Interviewer: The target is a bacterial BrnT family toxin: MEVEFDEVKRQQNIDKHGIDLLYGALIFDGLTVEAPDTRNDYGEDRIVAIGFVDDLCIVTVYVQRGSVIRLISTRKGGRRDRRKYEEAISRRGAGA

The starting antibody Fv, numbered sequentially along each chain, is: VH: EVQLVQSGAEVKKPGESLKISCKGSGYTFTKYFIGWVRQMPGKGLEWMGMIYPKKSLTYYSEKFKVQVTISADKSISTAYLQWSSLKASDTAMYYCARAPLSRFGLFDYWGQGTLVTVSS VL: DIVMTQTPLSLSVTPGQPASISCRSSQSLFNKKIPTQLHWYLQKPGQSPQLLIYEVSNRFSGVPDRFSGSGSGTDFTLKISRVEAEDVGVYYCMQTLITPPTFGQGTKVEIK

This is the structural model for those sequences.
């Protein structure tokens, strides 16, 4: 899986969140809980993914372009993000 | 002890394919990035790209994006750098190096290098 | 791409004397959220590069304390308090803040 990003957005993400966009791609190493990003009309199909890097909850916004993932933003997940992840994973374990 | 051992020197002709290897040992291979660096004869160092071997997540410098393919086989702790059609301008020393996941691009241990010579 | 400019390109030093190498980036490497991503490598003759200093001033494991780094923003310095014969080689600075990571052109240090 190839990763790409806009360097200006990567720098803005570090300025705002202290997190490299590339670090956000590491959540795809494990299970992610994903939903379309419907906050705005971005002119592209952005996906919000919640996952973990070790014990750290991470939220990554990306666009899938064939075999390439374009990273848009990455932040630490909060209590609501962690709850969404845990509920979705619990549903899968229960066979839902 | 952390080691990165690269495949031996290569002498090739223009148009031939080539795949060189970098085998890691002494650490958990899937817990680090592997990056590739080019050093043209008499020149400095150029960052080419990297791979996270556990999921084969790759990122390329724009300069090298269509020139090479970076891959890995985590079952044998090995990363690869590959050309489909070599050019004389690909003649260089190629290094692999390891970087912590939390520190993008910070190479702490390097392979010994693979000299690739492409000539008629 | 960020250009890293080293001065001098070549340095001839009497054993036991100090040496100083400058590295300047074409853009500031400052960020208030993370350590400054400026690193130093040594490539001894016939060898691969080895990490000396990471994040401006931290010595990597096994690196003698005669090596020190300093600087901020666009201007950085590597100092060797007393040059030894084993210190000969080419020194490179590297930035990893802005993709792609880039190296300086190198400074060759030799003993006279």
């Amino acid at each position: 899986m190839e990763v790409e990003f806009d360097e200006v957005k990567r720098q803005q993400n570090i300025d705002k969140h202290g997190i490299d966009l590339l670090y956000g791609a590491l959540i795809f190493d494990g299970l992610t809980v994903e939903a379309p990003d419907t906050r705005n009309d971005y002119g592209e199909d952005r996906i919000v993914a919640i996952g973990f890097v070790d014990d750290l909850c991470i939220v990554t916004v990306y666009v899938q372009r064939g075999s390439v993932i374009r990273l848009i933003s990455t932040r630490k997940g909060g209590r609501r993000d962690r709850r969404k992840y845990e509920e979705a994973i619990s549903r899968r374990g229960a066979g839902a | 002890e952390v080691q990165l051992v690269q495949s031996g020197a290569e002498v090739k002709k223009p148009g031939e394919s080539l795949k060189i290897s970098c085998k890691g040992s002494g650490y958990t291979f899937t817990k680090y990035f592997i990056g590739w660096v080019r050093q043209m004869p008499g020149k400095g160092l150029e960052w080419m790209g990297m791979i996270y071997p556990k999921k084969s997540l790759t990122y390329y410098s724009e300069k090298f994006k269509v020139q090479v393919t970076i891959s890995a086989d985590k079952s044998i702790s090995t990363a690869y750098l590959q050309w489909s059609s070599l050019k004389a301008s690909d003649t260089a020393m190629y290094y692999c190096a390891r970087a912590p996941l939390s520190r993008f691009g910070l190479f702490d241990y390097w392979g010994q290098g693979t000299l690739v010579t492409v000539s008629s | 791409d960020i250009v890293m400019t080293q001065t001098p390109l070549s340095l001839s030093v009497t054993p036991g004397q100090p040496a100083s190498i400058s590295c300047r980036s074409s853009q500031s490497l400052f960020n208030k959220k993370i350590p400054t991503q400026l690193h130093w490598y040594l490539q001894k003759p016939g060898q691969s590069p080895q990490l000396l200093i990471y994040e401006v001033s931290n010595r990597f494991s096994g690196v003698p304390d005669r090596f020190s780094g300093s600087g901020s923003g666009t201007d950085f310095t590597l100092k060797i308090s007393r040059v030894e014969a084993e210190d000969v080689g080419v020194y490179y600075c590297m930035q990893t803040l802005i993709t792609p990571p880039t190296f300086g052109q190198g400074t060759k240090v030799e003993i006279k």

Designer: Every structure and outcome here is computed, and none is confirmed by experiment.

Interviewer: The first trial is heavy-chain S102T, where the serine only grazes target Tyr23. What happens?

Designer: Computed binding is essentially unchanged. Threonine rests more fully against Tyr23, and heavy-chain Lys55 reaches target Phe28, but the starting design remains the incumbent.

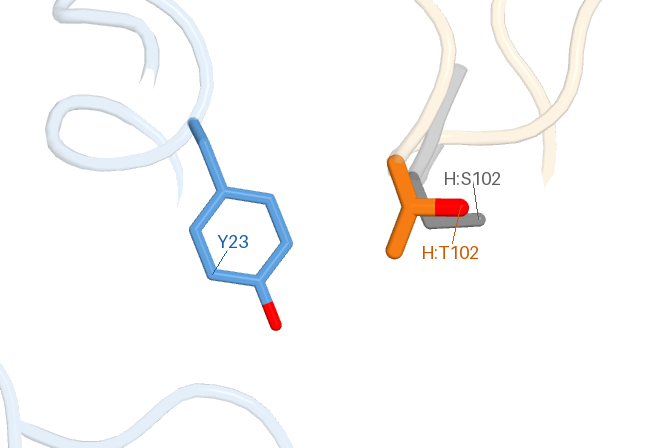
Heavy-chain S102T beside target Tyr23, with the old side chain gray, the new one orange and the target blue. Here and below, any dashes link polar atoms that lie close in one sampled model; some don't hold up in repeat predictions, and the text doesn't count them.

Interviewer: Light-chain Asn31 hydrogen-bonds to target Asp15. What does N31F do?

Designer: It is predicted to diminish binding sharply. The variant cannot be placed reliably, so its contacts are unknown. Phenylalanine cannot supply that hydrogen bond and may be too bulky here.

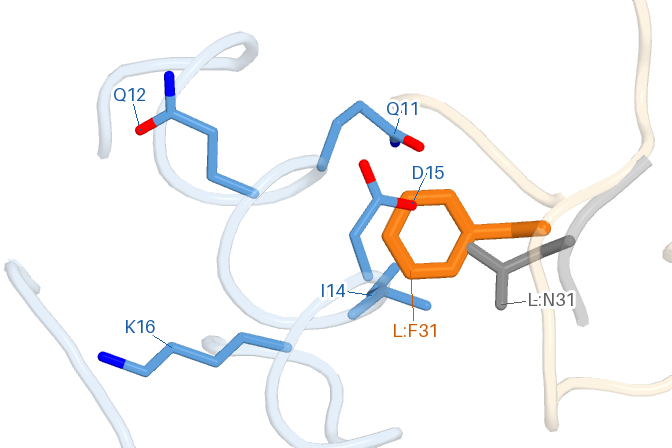
Light-chain N31F, overlaid on the earlier design's pose, near target Gln11, Ile14 and Asp15.

Interviewer: Next, heavy-chain K54S comes with light-chain I98Y. The lysine forms a salt bridge with target Asp29, and the isoleucine lies against target Glu7.

Designer: The pair scores above the incumbent and replaces it. Serine hydrogen-bonds to Asp29, while tyrosine leans on target Gln11. A compact hydrogen-bond donor or a broader ring surface could be helping, but the credit cannot be divided.

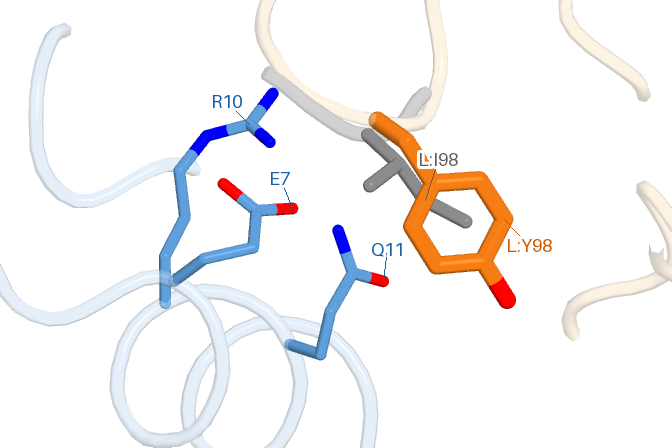
Light-chain I98Y with target Glu7, Arg10 and Gln11.

Interviewer: Heavy-chain Lys55 now touches target Phe28 and Asp29. How does K55H fare?

Designer: It scores about level, so lysine stays. Histidine keeps both contacts and adds target Met1, without evident benefit.

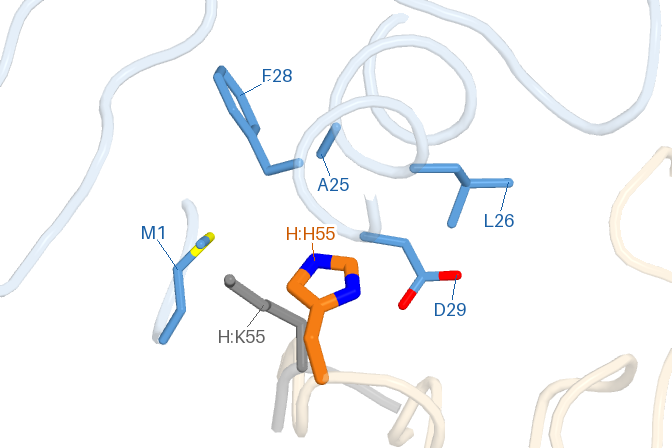
Heavy-chain K55H near target Met1, Phe28 and Asp29.

Interviewer: What about heavy-chain S54R, replacing the serine that bonds to target Asp29?

Designer: The modelled interaction gets weaker. Arginine makes a salt bridge with Asp29, but another, between heavy-chain Lys31 and target Asp54, disappears. A long side chain may disturb its surroundings enough to outweigh the attraction of opposite charges.

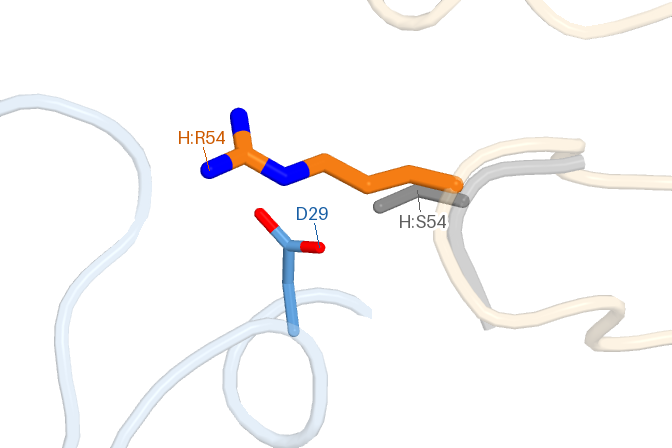
Heavy-chain S54R beside target Asp29.

Interviewer: Now take light-chain K33V and Y98F together. The lysine hydrogen-bonds to the target's Lys16 backbone and touches its Gly18, while the tyrosine meets its Gln11.

Designer: Computed binding goes down. Valine sits against target Asp15 without the backbone bond, and light-chain Ile34 loses Gly18. Phenylalanine still meets Gln11, which makes K33V the likelier cause, though neither mutation is tested alone.

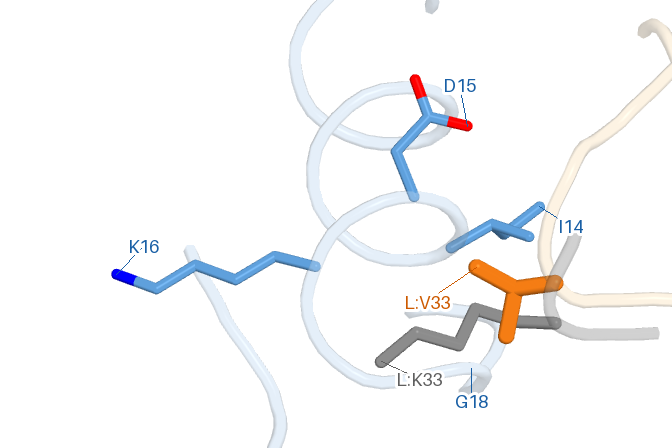
Light-chain K33V among target Ile14, Asp15, Lys16 and Gly18.

Interviewer: Heavy-chain S54K is paired with light-chain N31S. The old residues hydrogen-bond to target Asp29 and Asp15, respectively. What is the result?

Designer: This scores below the incumbent. Lysine regains the Asp29 salt bridge, while heavy-chain Lys31 loses its bridge to target Asp54, as it does with arginine. The new serine merely brushes target Ile14, and light-chain Lys33 loses its backbone bond. Either mutation could be responsible.

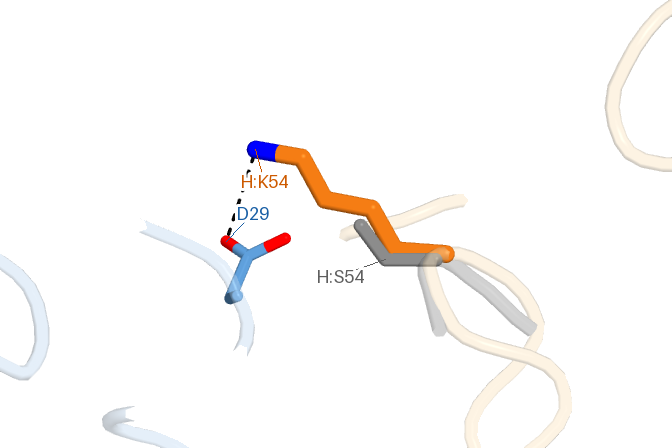
Heavy-chain S54K beside target Asp29.

Interviewer: How about heavy-chain Y59F with L101F? The tyrosine lies against target Val3 and Phe5, and the leucine against target Leu26.

Designer: Together they are predicted to diminish binding. Heavy-chain Phe59 keeps Val3 but trades Phe5 for target Leu22, and heavy-chain Phe101 adds target Val53. Meanwhile, heavy-chain Phe33 leaves Leu26, and heavy-chain Tyr52 loses its hydrogen bond to target Asp29. The new packing seems to come at the neighbors' expense.

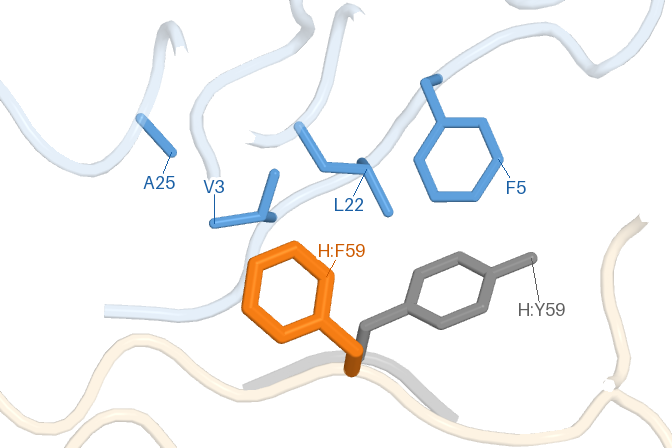
Heavy-chain Y59F with target Val3, Phe5, Leu22 and Ala25.

Interviewer: Light-chain K33H and T99D come together. The lysine contacts target Lys16 and Gly18. The threonine touches target Phe5 and Arg10, and hydrogen-bonds to target Glu7 through both backbone and side chain.

Designer: The modelled interaction gets far weaker. Histidine shifts the hydrogen bond to the target's Asp15 backbone. Aspartate keeps Phe5 and the backbone bond but puts a negative charge beside Glu7, and heavy-chain Lys65 loses its salt bridge to target Glu2. Repulsion is a plausible cause, although histidine may contribute.

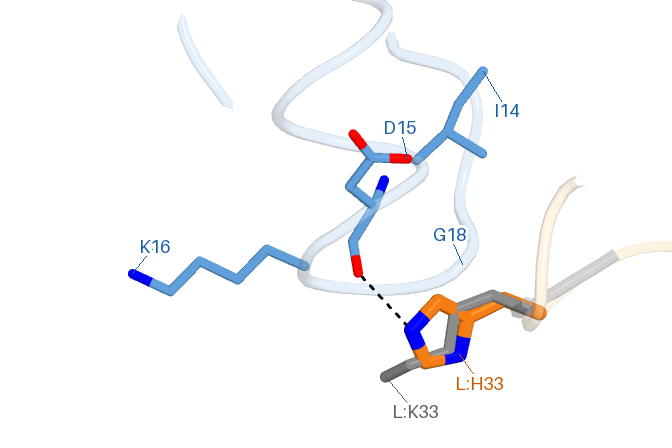
Light-chain K33H near target Asp15, Lys16 and Gly18.

Interviewer: Heavy-chain S54H changes the serine that hydrogen-bonds to target Asp29. How does it compare?

Designer: It scores below the incumbent, even though histidine both bonds to Asp29 and presses against it. The contacts don't explain the drop, but alongside arginine it suggests that this position prefers something small.

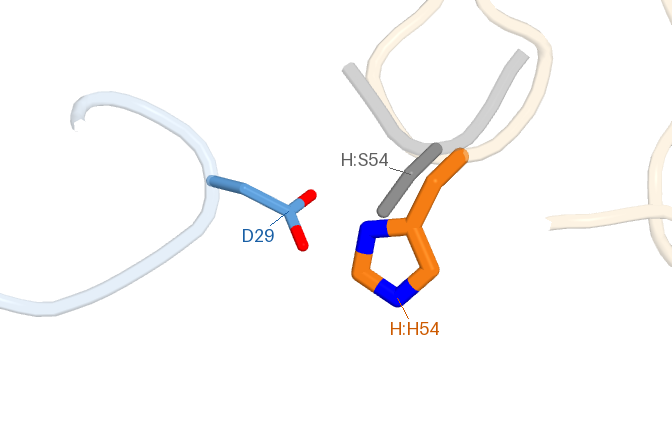
Heavy-chain S54H beside target Asp29.

Interviewer: And heavy-chain S102N, at the serine that skims target Tyr23?

Designer: Predicted binding holds steady, and serine stays. Like threonine, asparagine makes fuller contact with Tyr23, so closer contact from this position appears to matter little.

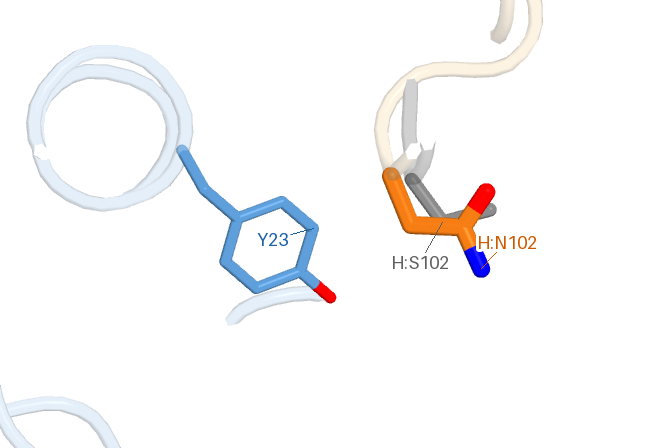
Heavy-chain S102N beside target Tyr23.

Interviewer: Light-chain T99R replaces the threonine that bonds to target Glu7 and touches Phe5 and Arg10. What follows?

Designer: Computed binding goes down. Arginine still touches Phe5 and Arg10, but the hydrogen bonds to Glu7 vanish and no salt bridge replaces them. It is probably too long to let the loop sit properly against Glu7.

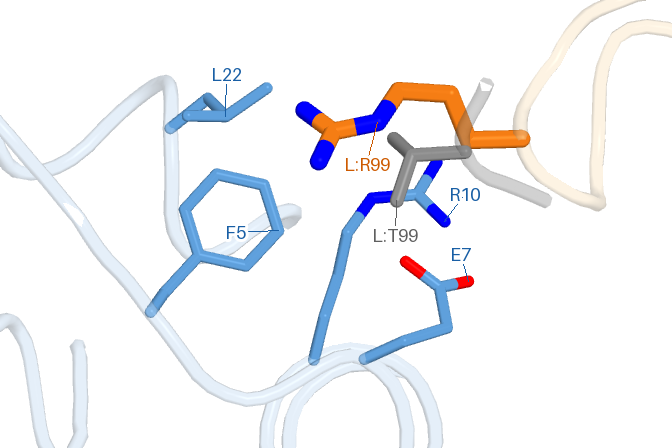
Light-chain T99R with target Phe5, Glu7, Arg10 and Leu22.

Interviewer: Heavy-chain Leu101 rests on target Leu26. What does L101I do?

Designer: It is predicted to boost binding and is carried forward. Isoleucine touches target Tyr23 as well as Leu26, although heavy-chain Tyr52 loses its bond to target Asp29 and heavy-chain Lys55 leaves target Phe28. Branching nearer the backbone may fit this face of the helix better.

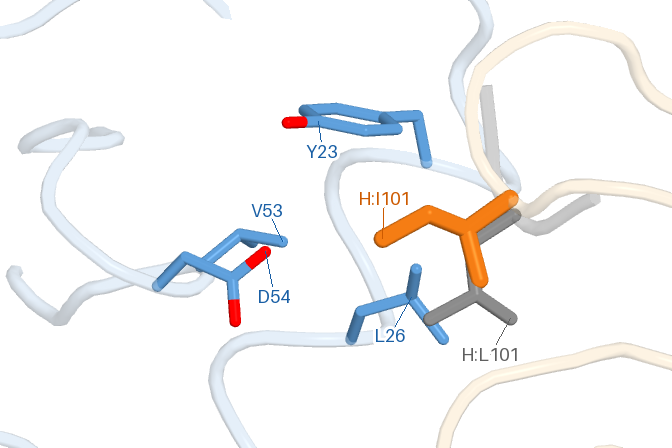
Heavy-chain L101I near target Tyr23, Leu26 and Val53.

Interviewer: Heavy-chain Lys55 now touches target Asp29 and makes a backbone hydrogen bond to it. What about K55I?

Designer: The modelled interaction gets stronger, making this the incumbent. Isoleucine contacts target Met1, Phe28 and Asp29, and heavy-chain Tyr52 recovers its hydrogen bond. Histidine reaches the same residues in an earlier incumbent without a gain, so isoleucine's shape and nonpolar surface may be what suit Met1 and Phe28.

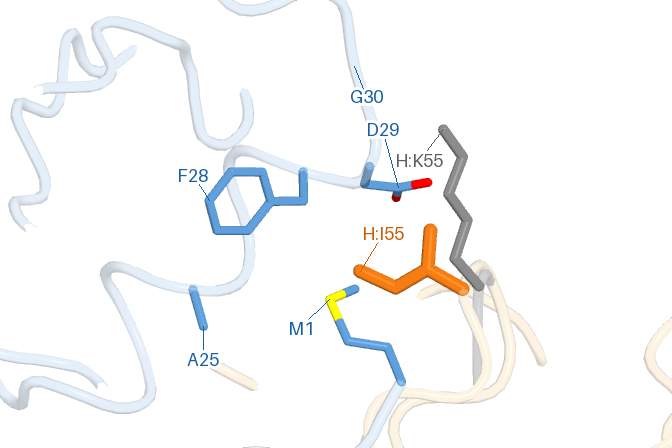
Heavy-chain K55I near target Met1, Phe28 and Asp29.

Interviewer: Heavy-chain Ser56 pairs backbone to backbone with target Met1. How does S56F do?

Designer: The two score about the same, so serine stays. The hydrogen bond persists and the ring adds no contact, as one might expect where the backbone does the work.

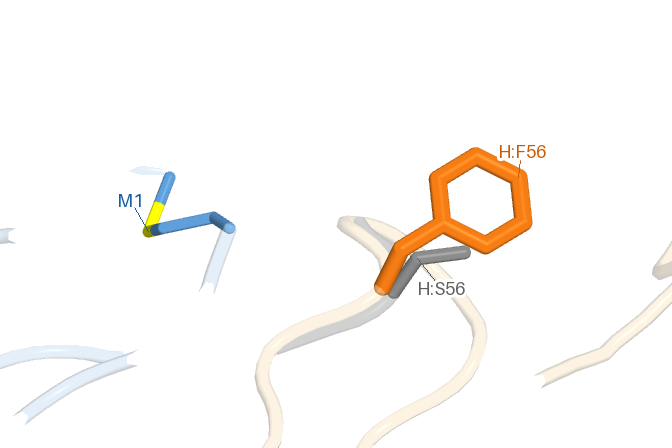
Heavy-chain S56F beside target Met1.

Interviewer: Light-chain T99S removes a methyl group from the threonine contacting target Phe5, Glu7 and Arg10. What is the effect?

Designer: Computed binding hardly moves, and threonine stays. Serine keeps Phe5 and the backbone bond to Glu7. It gives up the side-chain bond and the contact with Arg10, which heavy-chain Phe104 now touches. A small, neutral residue that preserves the backbone bond seems sufficient.

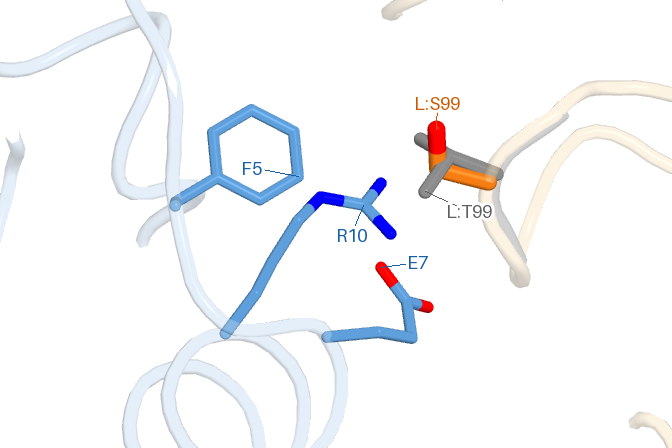
Light-chain T99S with target Phe5, Glu7 and Arg10.

Interviewer: Which design ranks best overall?

Designer: The one carrying heavy-chain K54S, K55I and L101I with light-chain I98Y, whose predicted binding is far above the start's. Its sequence is: VH: EVQLVQSGAEVKKPGESLKISCKGSGYTFTKYFIGWVRQMPGKGLEWMGMIYPSISLTYYSEKFKVQVTISADKSISTAYLQWSSLKASDTAMYYCARAPISRFGLFDYWGQGTLVTVSS VL: DIVMTQTPLSLSVTPGQPASISCRSSQSLFNKKIPTQLHWYLQKPGQSPQLLIYEVSNRFSGVPDRFSGSGSGTDFTLKISRVEAEDVGVYYCMQTLYTPPTFGQGTKVEIK

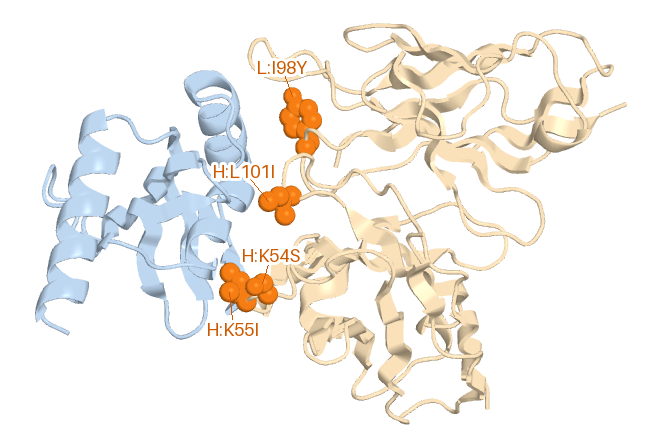
The final complex, with the target pale blue, the binder pale orange and side chains that differ from the start as orange spheres.

Interviewer: What does this target want from a binder?

Designer: The predictions favor backbone pairing from heavy-chain Ser56 and Thr58 to the target's first strand, alongside nonpolar cover for its Leu22, Tyr23 and Leu26. Isoleucine suits heavy-chain position 101 against that helix, and position 55 against target Met1 and Phe28. Target Asp29 is best met by a small hydrogen-bond donor at heavy-chain 54, supported by heavy-chain Tyr52. Heavy-chain positions 56 and 102 tolerate the mutations tried.

On the light chain, they favor keeping Asn31 and Lys33 for hydrogen bonds to target Asp15 and Lys16, and a small, neutral residue at 99 facing target Glu7. Light-chain Tyr98 fits against target Gln11, though its own contribution is unresolved.

They argue against large residues at heavy-chain 54, a bulky ring at light-chain 31 and arginine at light-chain 99. Paired mutations also cast doubt on aspartate at light-chain 99 and phenylalanines at heavy-chain 59 and 101. An added contact or salt bridge is no guarantee of stronger predicted binding, especially when neighboring contacts give way.